# Side-chain requirements of a minibinder against a YbaK-domain protein

A lysine on a helix of the target forms the only salt bridge with the starting binder, in a site that also includes valines, isoleucines and an exposed strand edge. The target is a YbaK/aminoacyl-tRNA synthetase-associated domain-containing protein from Nanoarchaeota, and the binder is an 87-residue minibinder.

Target sequence: MFLSKNKDTLEDYLKRNNIPHEFILYDDVSTSEKASEIAPKEKIGKTIVFLNEKGEPIIILLRAIYRVNQKKLAKLLGFRDLRLAQPEEVKKFTGYEVGGVSPFDINHIIYIDKDLINEDDVYVGGGDKNHLLKVKMEDIVKNNKIIVIDVPKKSEVP

Starting binder sequence: DLEPPLALFFAIAKLVSEEAKLPYFVRLNNGRIKAVIPYKSMEEGEKMKRKLEEVIAEEAKKYGVEFKAKFKFEGGKLILRARQLPN

Modelled complex:
Amino acid sequence: MFLSKNKDTLEDYLKRNNIPHEFILYDDVSTSEKASEIAPKEKIGKTIVFLNEKGEPIIILLRAIYRVNQKKLAKLLGFRDLRLAQPEEVKKFTGYEVGGVSPFDINHIIYIDKDLINEDDVYVGGGDKNHLLKVKMEDIVKNNKIIVIDVPKKSEVP
Amino acid sequence: DLEPPLALFFAIAKLVSEEAKLPYFVRLNNGRIKAVIPYKSMEEGEKMKRKLEEVIAEEAKKYGVEFKAKFKFEGGKLILRARQLPN
Repeated sequence: MFLSKNKDTLEDYLKRNNIPHEFILYDDVSTSEKASEIAPKEKIGKTIVFLNEKGEPIIILLRAIYRVNQKKLAKLLGFRDLRLAQPEEVKKFTGYEVGGVSPFDINHIIYIDKDLINEDDVYVGGGDKNHLLKVKMEDIVKNNKIIVIDVPKKSEVP
Repeated sequence: DLEPPLALFFAIAKLVSEEAKLPYFVRLNNGRIKAVIPYKSMEEGEKMKRKLEEVIAEEAKKYGVEFKAKFKFEGGKLILRARQLPN
């Protein structure tokens, strides 16, 4: 049985670790237009879970406006293959449901895209589909095991 | 103010993101920094090493601390390992 994580467990984690934060209620996280009304779209980060050919999770944090080039990413990291994790695999490896994955309280290395690492504040998954979490990038880095790479990207999402 | 290892990590990550011409990585784990920076020529590798040395010295002076930095050229890659020394 996997430990379930959500906005409430995330908030408890942030408080225990003295991480300054702001949760932002986000009525419809499925549309980038609604998110742009709450946060600058360039400062919104998404946490994507891939699996390599060995079934190991590869967790990528990058600006939400970008799409990952999975084939080039696999080559960059020295894997034969990368695929997007299925919803049950996301929950298995992170404890969060798809659409709510936060970079906090994850016991895996987080690969952060170089374009995002230099932001002061970022807006990331808030533990469920209805919350964004505003935090400092430095706190994401301080509270995780981090690798910075130049994530290969497709065209920007229109 | 940031803790010195975190501040150094950001300074290194910034420099490398601006200067590297090939895929690289910069890692931070428990205050220890590792950067792996491929180069096309030894001249480029040496230039990157000098720039990293300058960044490390600048951050050490800024925070009044000492960092231990080890550089290695191996297989067309510049490898840096850095950490704060106890005062």

All structures here are computed models, so every effect on binding is a prediction rather than a measurement. Each variant carries one replacement and is compared with the parent sequence, the best design up to that point.

## The N-terminal loop and the paired strand

The first variant changes glutamate 3 to glutamine in the binder's N-terminal loop, where Glu3 makes the salt bridge with target Lys142. It ranks lower than the parent sequence, and no reliable bound arrangement emerges. Glutamine is similar in size but neutral, which suggests that the negative charge matters.

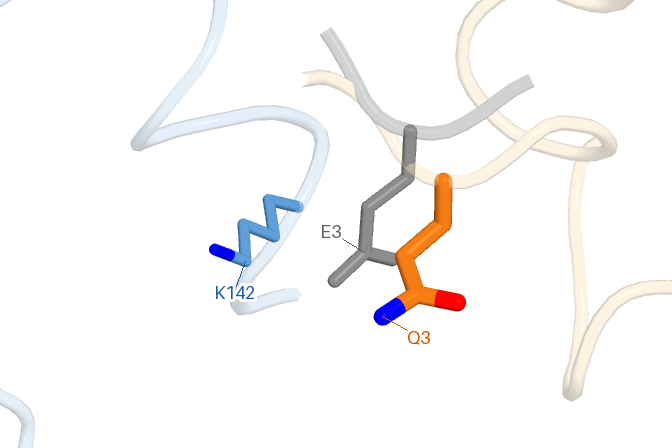
Glutamate 3 to glutamine beside target Lys142, with the old side chain in gray, the new one in orange and the target residue in blue. Dashes in these pictures mark polar contacts in a single prediction; a bond that most other predictions lack is treated as absent in the text.

In the binder's first strand, valine 26 to arginine alters a residue whose backbone hydrogen-bonds to that of target Val148. Predicted binding is reduced, and the binder's placement becomes uncertain. Arginine has the same backbone groups, so the likelier problem is a long, charged side chain in nonpolar surroundings.

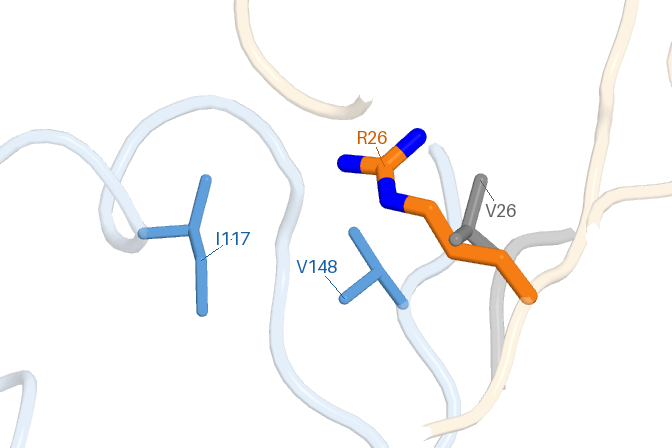
Valine 26 to arginine, with target Ile117 and Val148.

## The first helix and its flanking loops

Tyrosine 24 to histidine falls in the loop leading into the strand, where Tyr24 only grazes target Lys114, Val148, Ile149 and Asp150. The variant scores below the parent sequence and lacks a well-defined pose. A smaller, more polar ring may be a poorer partner for the aliphatic parts of this patch.

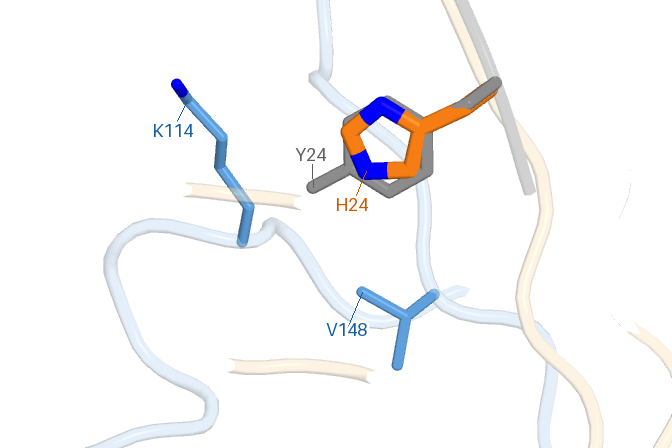
Tyrosine 24 to histidine, overlaid on the parent's pose, with target Lys114 and Val148.

On the binder's first helix, phenylalanine 9 to leucine replaces a ring that rests against target Val141 and Val148. This variant comes out behind in the prediction, with no dependable model of the complex. Leucine is also hydrophobic, but it may be too small to span both valines.

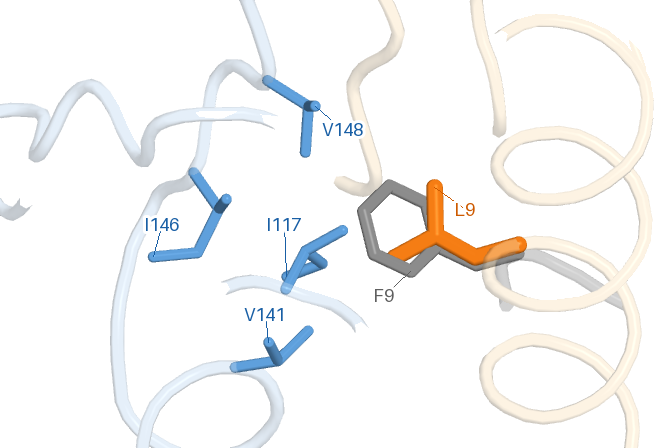
Phenylalanine 9 to leucine, overlaid on the parent's pose, with target Ile117, Val141, Ile146 and Val148.

Glutamate 3 to tryptophan returns to the charged partner of target Lys142. Predicted binding is reduced, and the binder cannot be placed with confidence. Neither glutamine nor a large aromatic ring stands in for the carboxylate, consistent with a role for the salt bridge.

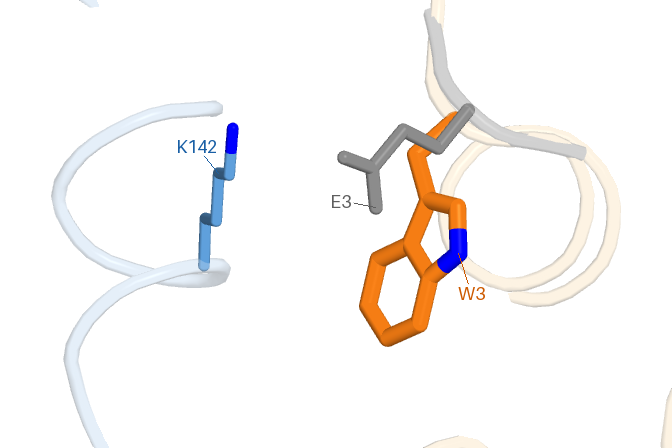
Glutamate 3 to tryptophan, overlaid on the parent's pose, with target Lys142.

Tyrosine 24 to serine exchanges the ring lying loosely by target Lys114 and Val148 for a short side chain. The variant ranks lower, and its binding mode is unresolved. Serine retains a hydroxyl but probably offers too little nonpolar surface.

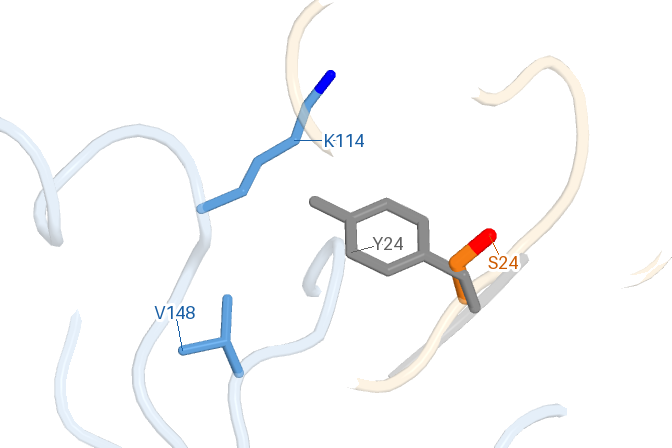
Tyrosine 24 to serine, overlaid on the parent's pose, with target Lys114 and Val148.

Tyrosine 24 to phenylalanine keeps that lightly touching ring and removes its hydroxyl. Predicted binding is greatly improved, and the variant becomes the parent sequence. Phe24 settles against target Lys114, Val148 and Ile149, while the binder's neighboring Phe25 gains contacts with target Leu77 and Ile149. Taken with histidine and serine, this suggests that the patch prefers a wholly nonpolar ring, which can pack closely without stripping water from a polar group.

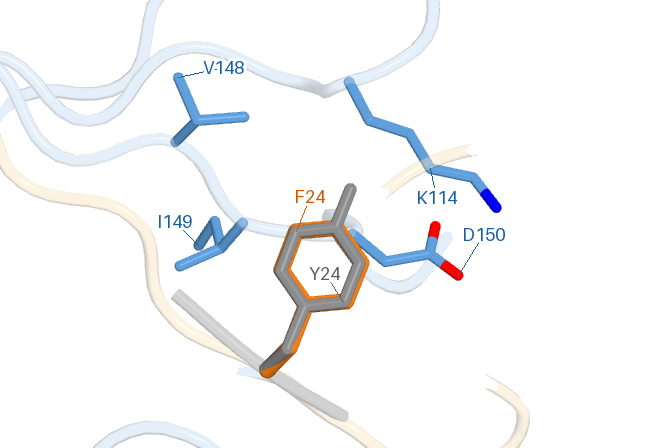
Tyrosine 24 to phenylalanine, with target Lys114, Val148, Ile149 and Asp150.

## Side chains along the strand

Phenylalanine 25 to glutamate puts a charge at a strand position that now touches target Leu77, Ile147 and Ile149. The variant scores far above the parent sequence, and Glu25 is carried forward with Phe24. Only the Ile147 contact remains, so the contacts do not explain the gain. A carboxylate may suit a partly exposed position facing a lysine-rich target, although no new salt bridge appears.

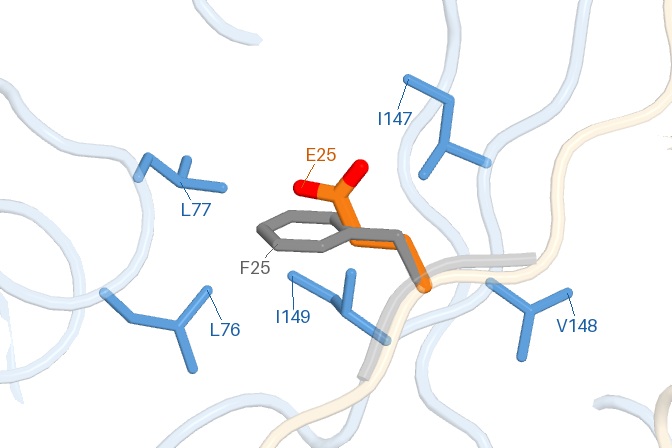
Phenylalanine 25 to glutamate, with target Leu76, Leu77, Ile147, Val148 and Ile149.

Farther along, leucine 28 to glutamate changes a residue paired through its backbone with target Ile146. Predicted binding is sharply reduced. The hydrogen bond persists, which points to the side chain: a charge is probably costly near target Val141 and Ile146.

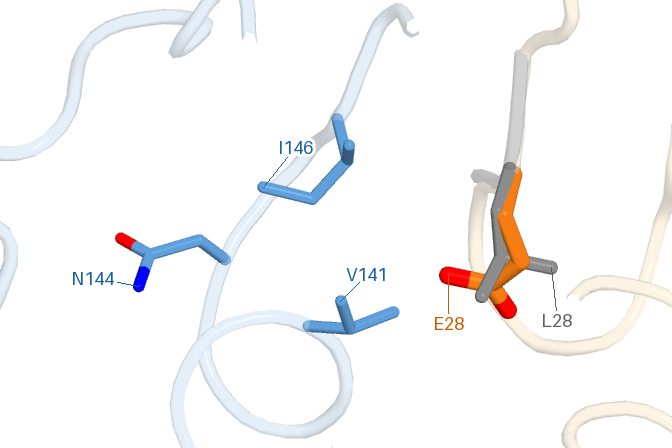
Leucine 28 to glutamate, with target Val141, Asn144 and Ile146.

Glutamate 25 to valine places a branched, nonpolar residue where Glu25 lies against target Ile147. The variant comes out behind in the prediction. The binder adopts a different pose, with Val25 touching target Ile146 instead. Glutamate thus outranks both hydrophobic residues seen here, perhaps because its charge favors one alignment of the strands, though the shift complicates any local explanation.

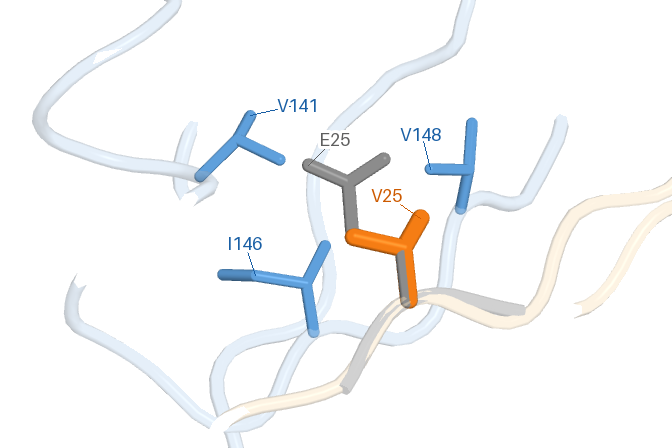
Glutamate 25 to valine, with the parent overlaid on the variant's pose, beside target Val141, Ile146 and Val148.

## The helix face

Leucine 6 to glutamine alters a residue of the binder's first helix that leans on target Val141. The variant ranks far lower than the parent sequence. Gln6 contacts target Lys142 instead, the backbone of binder Asp1 hydrogen-bonds to that lysine, and binder Phe9 reaches target Ile146. These additions apparently fail to offset placing a polar amide at the edge of a hydrophobic cluster.

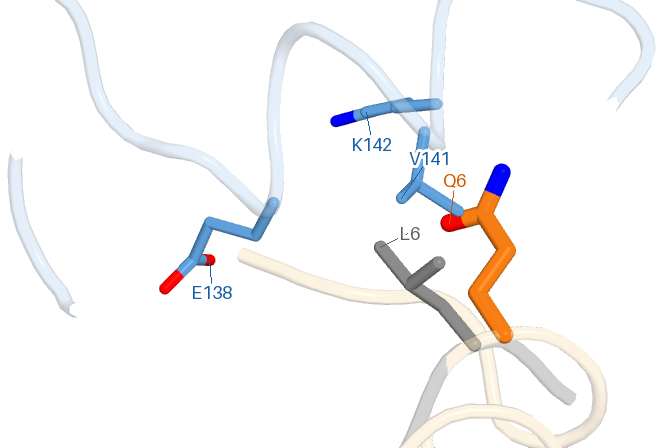
Leucine 6 to glutamine, with target Glu138, Val141 and Lys142.

Serine 17 to tryptophan lies later in the same helix, where Ser17 sits against target Lys114 and hydrogen-bonds to it through the backbone. This variant scores far below the parent sequence, and no convincing pose is found. The chains probably approach too closely here to admit an indole ring.

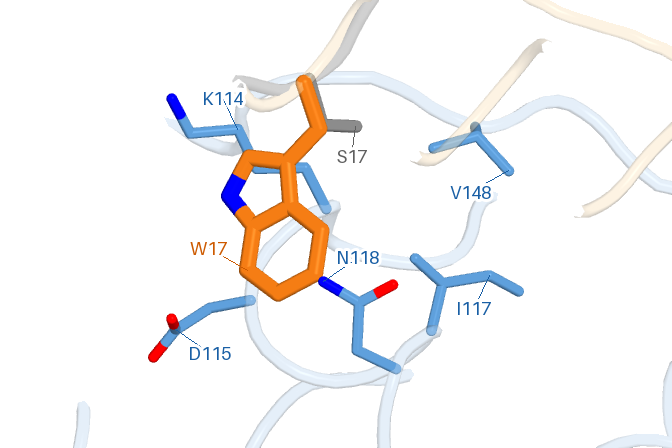
Serine 17 to tryptophan, overlaid on the parent's pose, with target Lys114, Asp115, Ile117, Asn118 and Val148.

Leucine 6 to tyrosine brings an aromatic ring to the position touching target Val141. Predicted binding is essentially unchanged, and the parent sequence keeps Leu6. Like glutamine, tyrosine trades Val141 for target Lys142, so that trade alone cannot explain the glutamine result. The ring may preserve enough nonpolar surface to substitute for leucine.

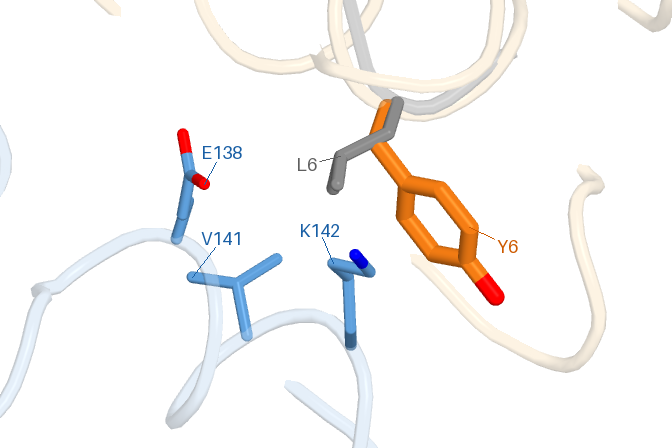
Leucine 6 to tyrosine, with target Glu138, Val141 and Lys142.

## The strand beside target Ile146 and Ile147

Leucine 28 to tyrosine enlarges the side chain at the backbone pairing with target Ile146. The variant comes out ahead in the prediction and becomes the parent sequence. Tyr28 keeps the hydrogen bond and also reaches target Val141, while binder Leu6 and Phe9 gain contacts with target Glu138 and Ile117, respectively. The ring plausibly joins strand and helix into one packing surface, which leucine is too short and glutamate too polar to do.

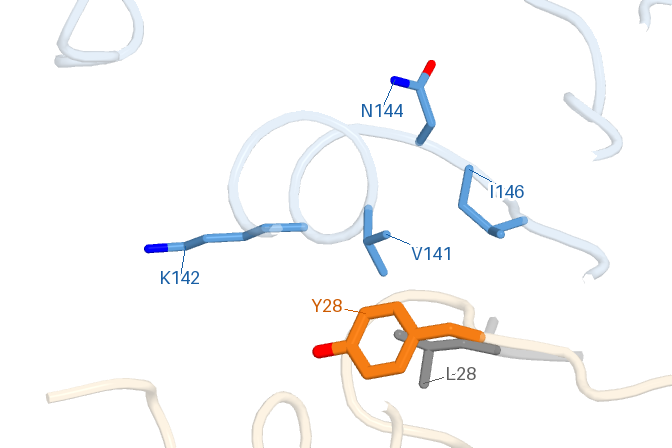
Leucine 28 to tyrosine, with target Val141, Lys142, Asn144 and Ile146.

Arginine 27 to tyrosine changes the adjacent binder residue, which lies across target Ile147. The variant ranks about level with the parent sequence, so Arg27 stays. Tyr27 makes the same contact, suggesting that either a ring or the aliphatic stem of arginine can cover this isoleucine.

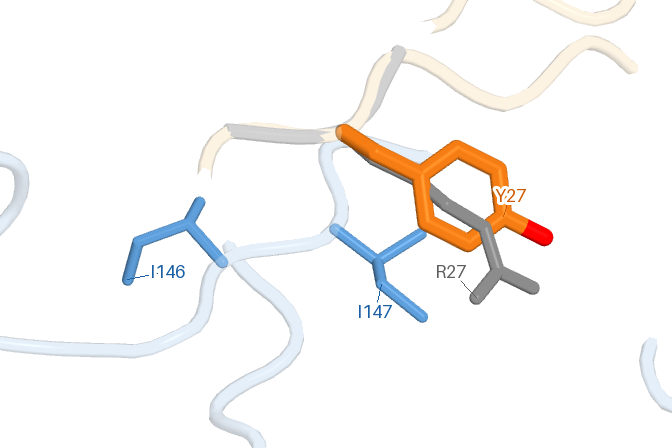
Arginine 27 to tyrosine, with target Ile146 and Ile147.

## The interface as a whole

The best design combines tyrosine 24 to phenylalanine, phenylalanine 25 to glutamate and leucine 28 to tyrosine. It ranks far higher than the starting binder, and its interface is predicted with confidence.

Final binder sequence: DLEPPLALFFAIAKLVSEEAKLPFEVRYNNGRIKAVIPYKSMEEGEKMKRKLEEVIAEEAKKYGVEFKAKFKFEGGKLILRARQLPN

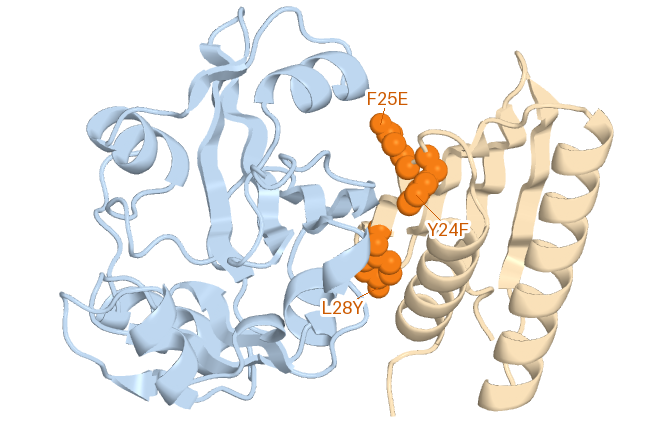
The final complex, with the target in pale blue, the binder in pale orange and the side chains that differ from the start as orange spheres.

The predictions favor a binder that pairs the backbone of positions 26 and 28 with target Val148 and Ile146, while a helix covers the nonpolar surface around target Ile117 and Val141. On that helix, they favor phenylalanine at position 9, leucine or tyrosine at 6, and a small residue such as serine at 17. Binder Phe10 also packs broadly, although no variant tests it. In the N-terminal loop, an acidic side chain at position 3 is preferred opposite target Lys142.

In and beside the strand, the preferred residues are a nonpolar ring at 24, glutamate at 25, valine at 26 and tyrosine at 28, while 27 accepts arginine or tyrosine. The predictions argue against neutralizing position 3, shrinking 9, adding bulk at 17, or placing glutamine at 6 or polar groups at 24. Charge on the strand needs particular care: it is favored over the hydrophobic residues tried at 25, but arginine at 26 and glutamate at 28 both reduce predicted binding.